Scientist: How does an antibody grip a site made mostly of loops, where exposed backbone, charged groups and nonpolar side chains lie close together? The target is an 8-oxo-dGTP diphosphatase from Candidatus Komeilibacteria.

Target sequence: MIEHETAQIGQKALILRNGKCLVLEGAAQPGTWDLPGGRINQGENPETALHRELQEELGIKKCTVGETFFYDLWYRPNKTTICLVASFVDIDREDFLMSHEHLQYAWITKEELKNYEFFTPIMSTMIQRAFEYHESKNNGN

Starting antibody Fv: VH: EVQLVQSGAEVKKPGSSVKVSCKASGYTDTSNVIHWVRQAPGQGLEWIGYISLKKGFAKYAQKFQGRVTLTSDKSTSTAYMELSSLRSEDTAVYYCARISGTKRGFDVWGQGTTVTVSS VL: DIQMTQSPSSLSASVGDRVTITCRASEHVDDFVSWYQQKPGKVPKLLIYNAKKLAEGVPSRFSGSGSGTDFTLTISSLQPEDVATYYCQHRFDVPFTFGQGTRLEIK

Computed backbone of the complex, before any changes:
């Protein structure tokens, strides 16, 4: 019998500006960082869900959600598997209104990425690939 | 370089309060959170809570909820731990600690502040 | 809350012995586990972070292993200066609880 995977969907926003990526420090795990975003509610449209999360976490009212860039499965023993799905997001403002779920934000460079611990190494991989993608686009690739 | 320097030893009576300070120097963008840990004589390490120096947000272990208040003064990079309704079992060394940006464990510790609660 | 249970609570060993201390988390904590050494009268010192990574300046006879719920600190050849109490700690979710400690002595 073929057994199929099940997962909740966690969407992440890759927000890159001026060679830096936006990351958030979690209040439940100080010292551990995350990308903006969150889980899709049952029956919720994915783009609507990502807009909702960005407004809740950062107070962002206007953004443009790009196509899916990266996904992977975050297997968690004794917890629901999360399919992490990342898209590039363009924002119009950087004067964020942070929720209490996060202690602070940071704009990090590709070189600084090694200084940050994420909830899963999948997020480090997404961010690394996001920097590489932007570098190839800027070089006319 | 990051250092944590704590206020001096305190002797207190049961029912009173104590306030311990922890001054941070050499701060980096990747860490402005101060953790508090205590150790009763002959006992192990016990996590109390943390405070963000930048935001003033604090979280506490449930055991200390209602008796501990963590505060900060961003202008002096100082965290404070206030413990109220002191009991003899609160006699301990109280440490502040932090994670430096690249180490990912409590790699910087204050020197400790001894609080003695006796009649 | 996630509890960390260390074993043994104390042990005695001879110089040169291989020493193993274990730590079990009540829930899966990935590799977000640190090990600390505390000598009498001193502040704790970070030995191992992220389960396996050796902190700066720590002798190579110290090593860590494990992932998920079961973690081990190993001293490959015990030295006299290793007399201390050892603690594990998780950083998976607040509260960042410690194990109860393992007191290590030389025979």
């Amino acid at each position: 019998m073929i057994e199929h995977e099940t997962a909740q969907i966690g969407q992440k926003a890759l927000i890159l500006r001026n060679g830096k990526c936006l990351v958030l420090e979690g209040a439940a795990q100080p010292g551990t960082w995350d990308l903006p975003g969150g889980r899709i509610n049952q029956g919720e449209n994915p783009e609507t869900a990502l807009h909702r999360e960005l407004q809740e976490e950062l107070g962002i009212k206007k953004c443009t959600v790009g196509e899916t860039f990266f996904y992977d499965l975050w297997y968690r023993p004794n917890k629901t598997t999360i399919c992490l799905v990342a898209s590039f997001v363009d924002i119009d403002r950087e004067d964020f209104l942070m929720s209490h779920e996060h202690l602070q934000y940071a704009w990090i460079t590709k070189e600084e990425l090694k200084n940050y611990e994420f909830f899963t190494p999948i997020m480090s991989t997404m961010i690394q690939r996001a920097f590489e993608y932007h570098e190839s686009k800027n070089n006319g690739n | 370089e990051v250092q944590l320097v704590q206020s001096g030893a305190e002797v207190k009576k049961p029912g009173s309060s104590v306030k311990v300070s922890c001054k941070a120097s050499g701060y980096t963008d990747t860490s402005n959170v101060i953790h508090w840990v205590r150790q009763a004589p002959g006992q192990g390490l016990e996590w109390i809570g943390y405070i963000s120096l930048k935001k003033g947000f604090a979280k506490y272990a449930q055991k200390f909820q209602g008796r501990v208040t963590l505060t900060s003064d961003k202008s002096t990079s100082t965290a404070y731990m206030e413990l109220s309704s002191l009991r003899s079992e609160d006699t301990a060394v109280y440490y502040c600690a932090r994670i430096s940006g690249t180490k990912r464990g409590f790699d910087v510790w204050g020197q400790g502040t001894t609080v003695t609660v006796s009649s | 809350d996630i509890q960390m249970t260390q074993s043994p609570s104390s042990l005695s060993a001879s110089v040169g012995d291989r020493v193993t201390i274990t730590c079990r988390a009540s829930e899966h904590v990935d590799d977000f586990v640190s090990w600390y050494q505390q000598k009498p009268g001193k502040v704790p010192k970070l030995l191992i972070y992220n389960a396996k990574k050796l902190a700066e300046g720590v002798p190579s006879r110290f090593s860590g292993s494990g992932s998920g719920t079961d973690f081990t600190l190993t001293i490959s050849s015990l030295q006299p200066e290793d007399v201390a109490t050892y603690y594990c700690q998780h950083r998976f979710d607040v509260p960042f609880t410690f194990g109860q400690g393992t007191r290590l002595e030389i025979k």

Colleague: Polar groups need partners to replace the water they lose, and nonpolar ones need a close fit. All structures and binding outcomes here are computed, not measured. Numbering runs sequentially along each chain.

Scientist: What does light-chain D93->E do in CDR-L3?

Colleague: Predicted binding is stronger, so the mutation stays. Aspartate grazes target A28 and Q29, while the longer glutamate, with the same charge, only brushes A28. These contacts don't explain the gain.

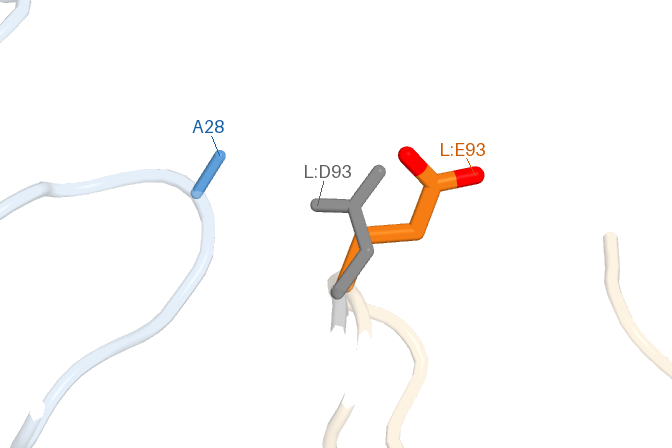
Light-chain D93->E near target A28, with the old side chain gray, the new one orange and target residues blue. Here and below, any dashes link polar atoms that lie close in one sampled model; only those that persist from model to model count as bonds in the text.

Scientist: And heavy-chain S52->M / light-chain E93->F?

Colleague: This variant is predicted to bind far more weakly and is dropped. The serine, in CDR-H2, lies just against target L103, and the glutamate against A28. With both enlarged, no reliable bound arrangement emerges. Crowding is plausible, but neither mutation can be singled out.

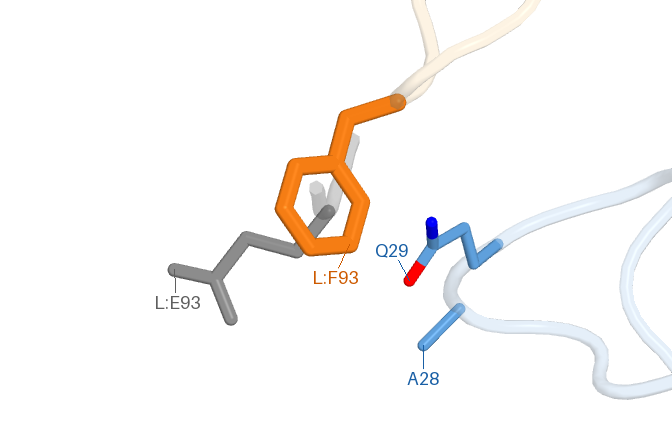
Light-chain E93->F with target A28 and Q29.

Scientist: What about light-chain F92->Y, also in CDR-L3?

Colleague: Predicted binding is about the same, so phenylalanine stays. Tyrosine, with its added hydroxyl, hydrogen-bonds to target K79, but the backbone bond to Q29 disappears. The exchange may simply be even.

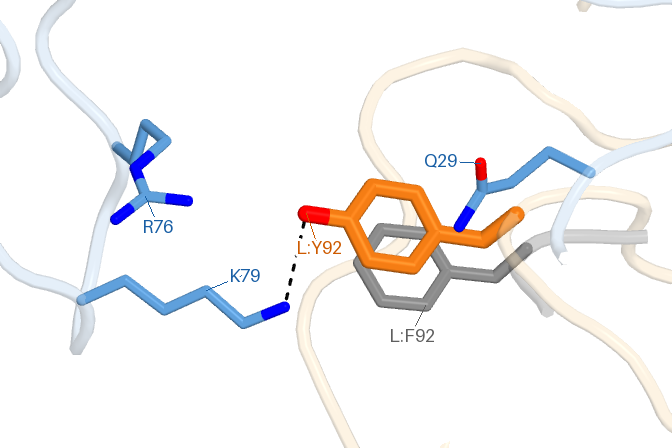
Light-chain F92->Y with target Q29, R76 and K79.

Scientist: How does heavy-chain Y50->R / light-chain F92->L fare?

Colleague: The modelled interaction gets much weaker, and the pair is discarded. Y50, in CDR-H2, hydrogen-bonds to the backbone of target A27 and rests against P30 and L103, while F92 bonds through its backbone to Q29. The variant's placement is too uncertain to read. Arginine probably suits that nonpolar patch poorly, though two rings are lost together.

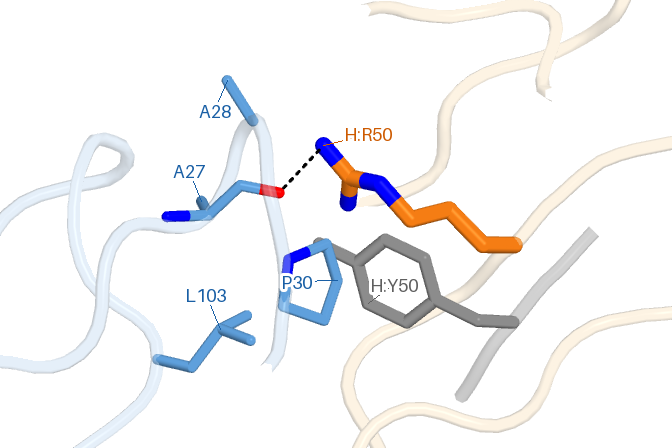
Heavy-chain Y50->R with target A27, A28, P30 and L103.

Scientist: What comes of heavy-chain T30->I / F57->L, in CDR-H1 and CDR-H2?

Colleague: Together they are expected to help, and both carry forward. Isoleucine keeps threonine's contact with target Y116 and adds a backbone hydrogen bond to Q104. Leucine lies against L103, as phenylalanine does. The more nonpolar side chain at heavy-chain 30 may seat its loop better, but the credit belongs to the pair.

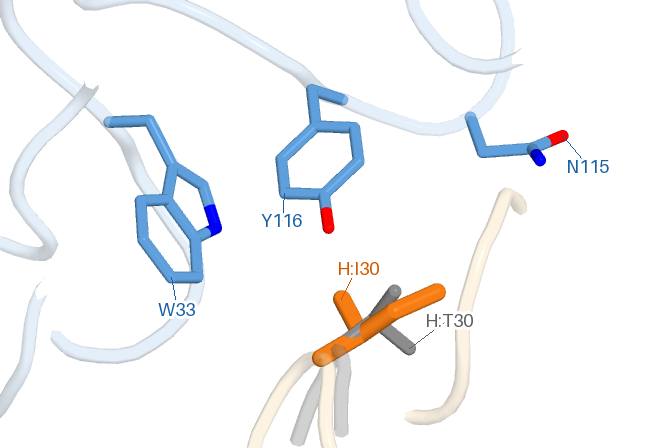
Heavy-chain T30->I with target W33, N115 and Y116.

Scientist: And heavy-chain F106->L, in CDR-H3?

Colleague: Predicted binding is weaker than for the best design so far, which keeps phenylalanine. Neither side chain touches the target consistently, yet contacts shift. Heavy-chain Y50 and K59 lose target L103 and A27, and the salt bridge to E117 passes from light-chain R91 to K53. Despite new hydrogen bonds to Q29 and P30, the smaller side chain may support the loops less well.

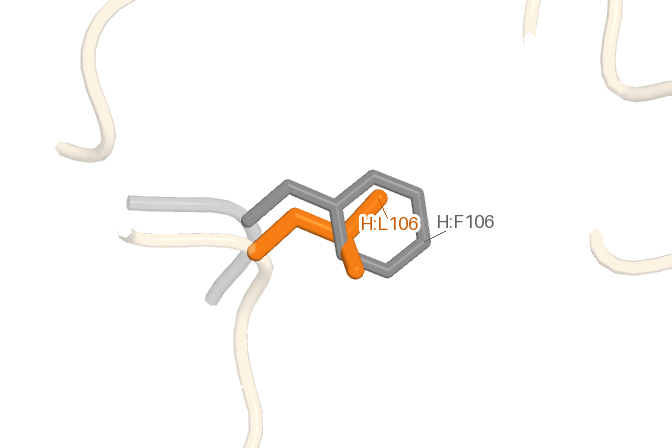
Heavy-chain F106->L, with no target residue close enough to draw.

Scientist: What happens with heavy-chain V33->N, in CDR-H1?

Colleague: The modelled interaction gets stronger, and asparagine is adopted. Valine sits against target P30, whereas the amide hydrogen-bonds to E25. Heavy-chain I30 also gains contact with target W33, and heavy-chain S52 with L103. Giving the carboxylate a donor seems worth more than the proline contact.

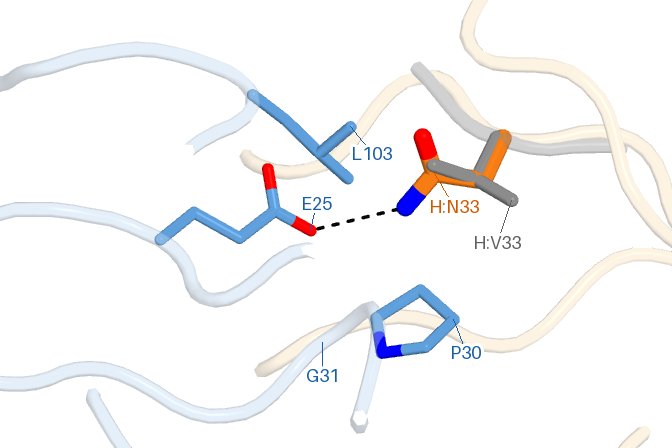
Heavy-chain V33->N with target E25, P30, G31 and L103.

Scientist: How about light-chain R91->E / F92->S, in CDR-L3?

Colleague: Predicted binding hardly changes, and neither is kept. Glutamate retains the backbone bond to target Q29 but loses arginine's salt bridge to E117, and serine only skims Q29. Light-chain F32 and N50 also let go of E117. Heavy-chain R104 gains hydrogen bonds to target T32 and the F118 backbone, which may compensate.

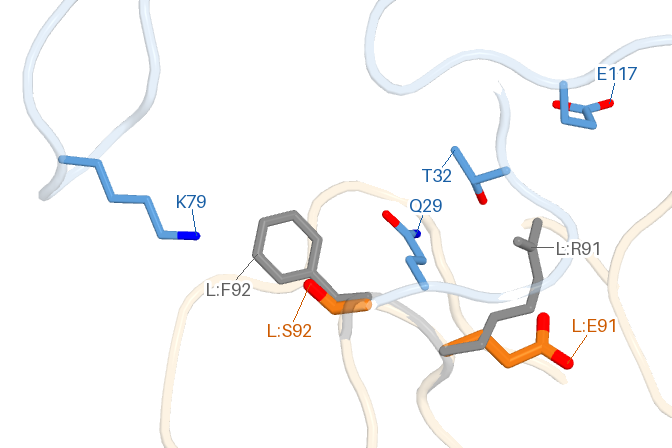
Light-chain R91->E / F92->S with target Q29, T32, K79 and E117.

Scientist: And heavy-chain N33->A / light-chain R91->Q?

Colleague: That combination is expected to hurt, so it is set aside. Alanine touches target P30 but cannot bond to E25. Glutamine gives up both the E117 salt bridge and the backbone bond to Q29. Heavy-chain I30 and S52 lose contacts too, though others form nearby. Since the previous variant tolerates losing R91, I suspect the missing asparagine, but this pair can't establish that.

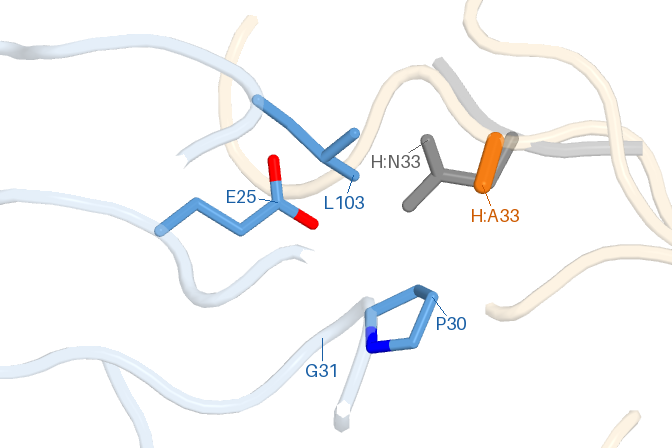
Heavy-chain N33->A with target E25, P30, G31 and L103.

Scientist: What does light-chain F92->Y do on the best design so far?

Colleague: It leaves predicted binding essentially level and is not taken up. This time tyrosine keeps the backbone bond to target Q29 while bonding to K79, but heavy-chain R104 loses its salt bridge to E117. Again, a gain may be offset by a loss.

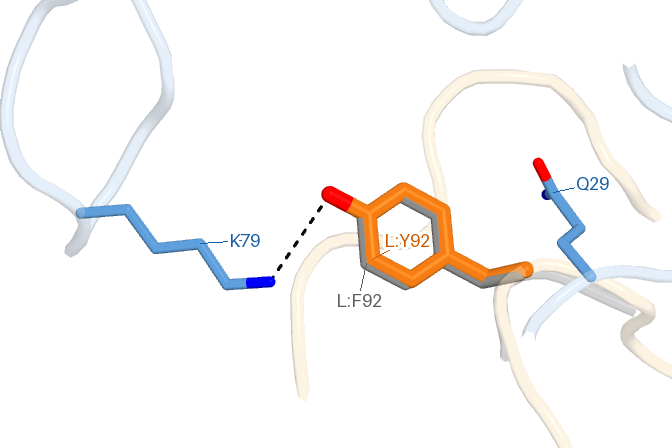
Light-chain F92->Y with target Q29 and K79.

Scientist: And light-chain D30->E, in CDR-L1?

Colleague: There is no clear change in predicted binding, so aspartate remains. It hardly reaches target F119, while the longer glutamate hydrogen-bonds to W74. A bond at the rim may do little more than replace one to water.

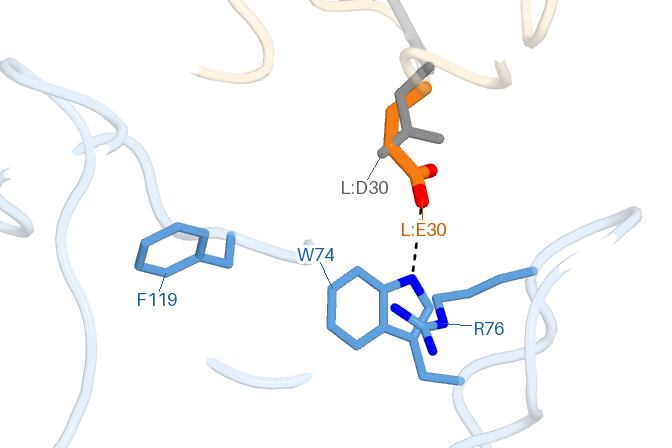
Light-chain D30->E with target W74, R76 and F119.

Scientist: What about light-chain K53->N / F96->W, in CDR-L2 and CDR-L3?

Colleague: The variant is predicted to bind more tightly and becomes the best design so far. Neither lysine nor asparagine has a lasting target contact. Phenylalanine touches target Q29 and P30, and tryptophan only P30. Its broader ring may cover the proline better, but the effect can't be separated from removing the lysine's charge.

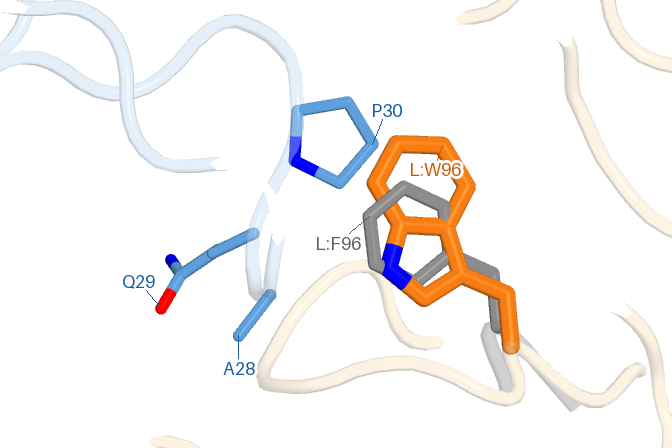
Light-chain F96->W with target A28, Q29 and P30.

Scientist: How does heavy-chain I30->L / light-chain E93->S turn out?

Colleague: Weaker binding is predicted, so both are left behind. Leucine still meets target Y116 but lacks the backbone bond to Q104. Serine brushes only A28, where glutamate here also grazes Q29 and K79. Isoleucine's shape may position the backbone better, or the lost charge may matter.

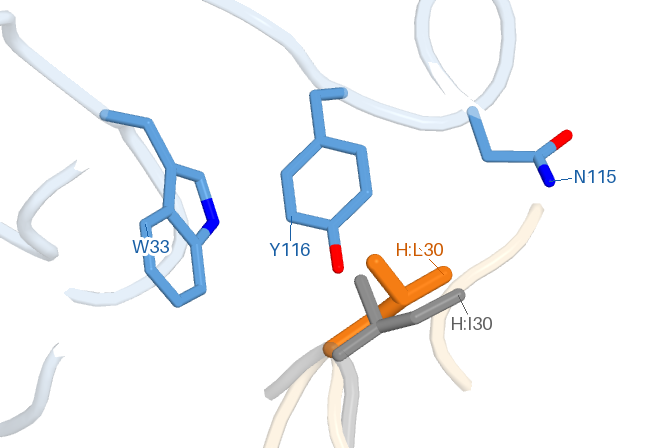
Heavy-chain I30->L with target W33, N115 and Y116.

Scientist: And heavy-chain N33->V on its own?

Colleague: The modelled interaction gets weaker, and asparagine stays. Valine returns to target P30, the E25 bond is gone, and heavy-chain S52 loses L103. This isolated reversal supports the inference that the position favors a hydrogen-bonding side chain.

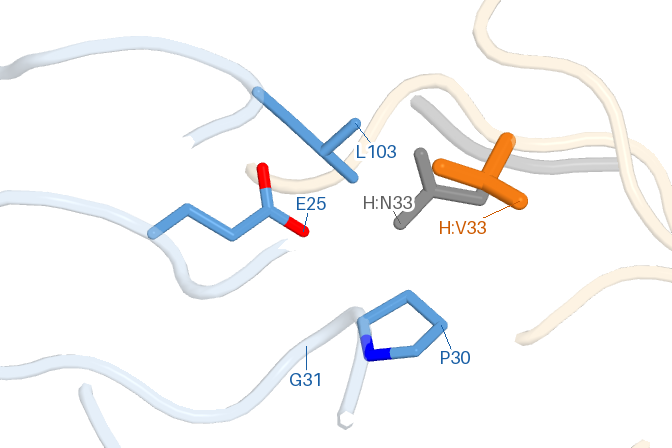
Heavy-chain N33->V with target E25, P30, G31 and L103.

Scientist: What does light-chain D30->W do?

Colleague: Predicted binding is much as before, so it isn't kept. Aspartate has no persistent contact here, whereas tryptophan lies against target W74, R76 and P77. Light-chain F32 and R91 also pick up Q29. The contacts don't explain why this brings no gain.

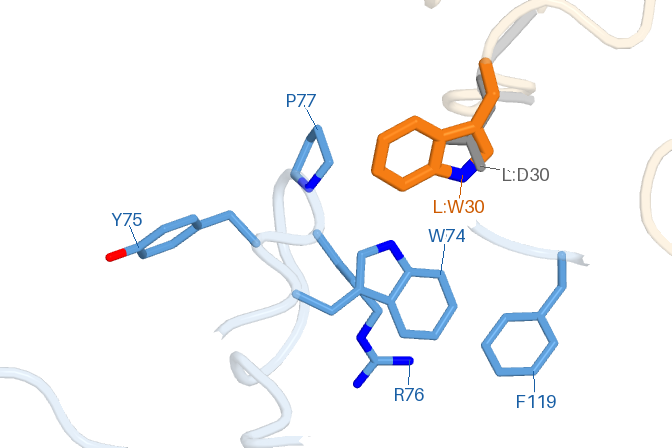
Light-chain D30->W with target W74, R76 and P77.

Scientist: And heavy-chain K55->M, in CDR-H2?

Colleague: The modelled interaction holds steady, and lysine is retained. It hydrogen-bonds to the backbones of target S99 and H102 and touches L103. Methionine keeps L103 and trades those bonds for contact with H100, while light-chain R91 gains a backbone bond to Q29. Nonpolar contact may stand in for polar bonds here.

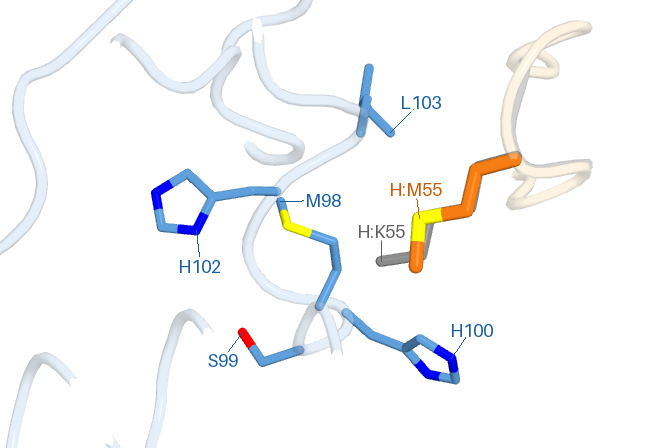
Heavy-chain K55->M with target S99, H100, H102 and L103.

Scientist: Which design comes out best overall?

Colleague: The one with heavy-chain T30->I / V33->N / F57->L and light-chain K53->N / D93->E / F96->W. It is predicted to bind far more tightly than the start, with a confidently modelled interface.

Final sequence: VH: EVQLVQSGAEVKKPGSSVKVSCKASGYTDISNNIHWVRQAPGQGLEWIGYISLKKGLAKYAQKFQGRVTLTSDKSTSTAYMELSSLRSEDTAVYYCARISGTKRGFDVWGQGTTVTVSS VL: DIQMTQSPSSLSASVGDRVTITCRASEHVDDFVSWYQQKPGKVPKLLIYNAKNLAEGVPSRFSGSGSGTDFTLTISSLQPEDVATYYCQHRFEVPWTFGQGTRLEIK

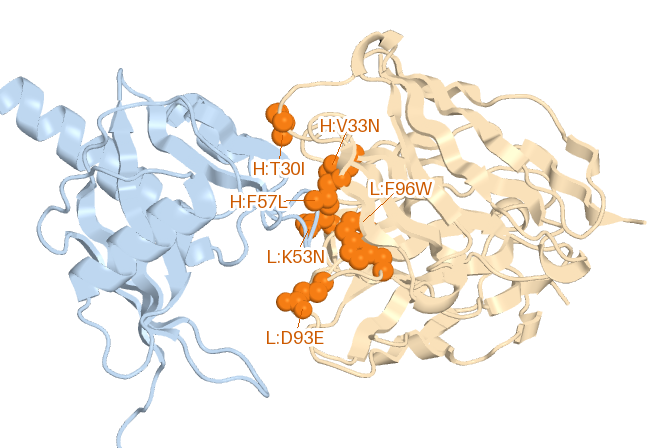
The whole final complex, with the target pale blue, the binder pale orange and side chains that differ from the start as orange spheres.

Scientist: So what does this target want from a binder?

Colleague: The predictions most clearly favor a hydrogen-bond donor, asparagine, at heavy-chain 33 facing target E25. They also favor light-chain E93 over aspartate, for unclear reasons.

In the best model, heavy-chain Y50 and light-chain V94 and W96 surround target P30 with aromatic and nonpolar surface, while Y50 and V94 bond to the A27 and A28 backbone. Heavy-chain L57 covers target L103, and I30 meets Y116 and Q104. The support for I30, L57, W96 and light-chain N53 comes from paired mutations. Heavy-chain R104 and light-chain N50 and R91 give target E117 polar partners, though the R91 salt bridge appears replaceable.

The predictions argue against shrinking heavy-chain F106, enlarging heavy-chain 52 and light-chain 93 together, or pairing heavy-chain Y50->R with light-chain F92->L. New contacts from light-chain 30 and 92 or heavy-chain 55 bring no predicted gain.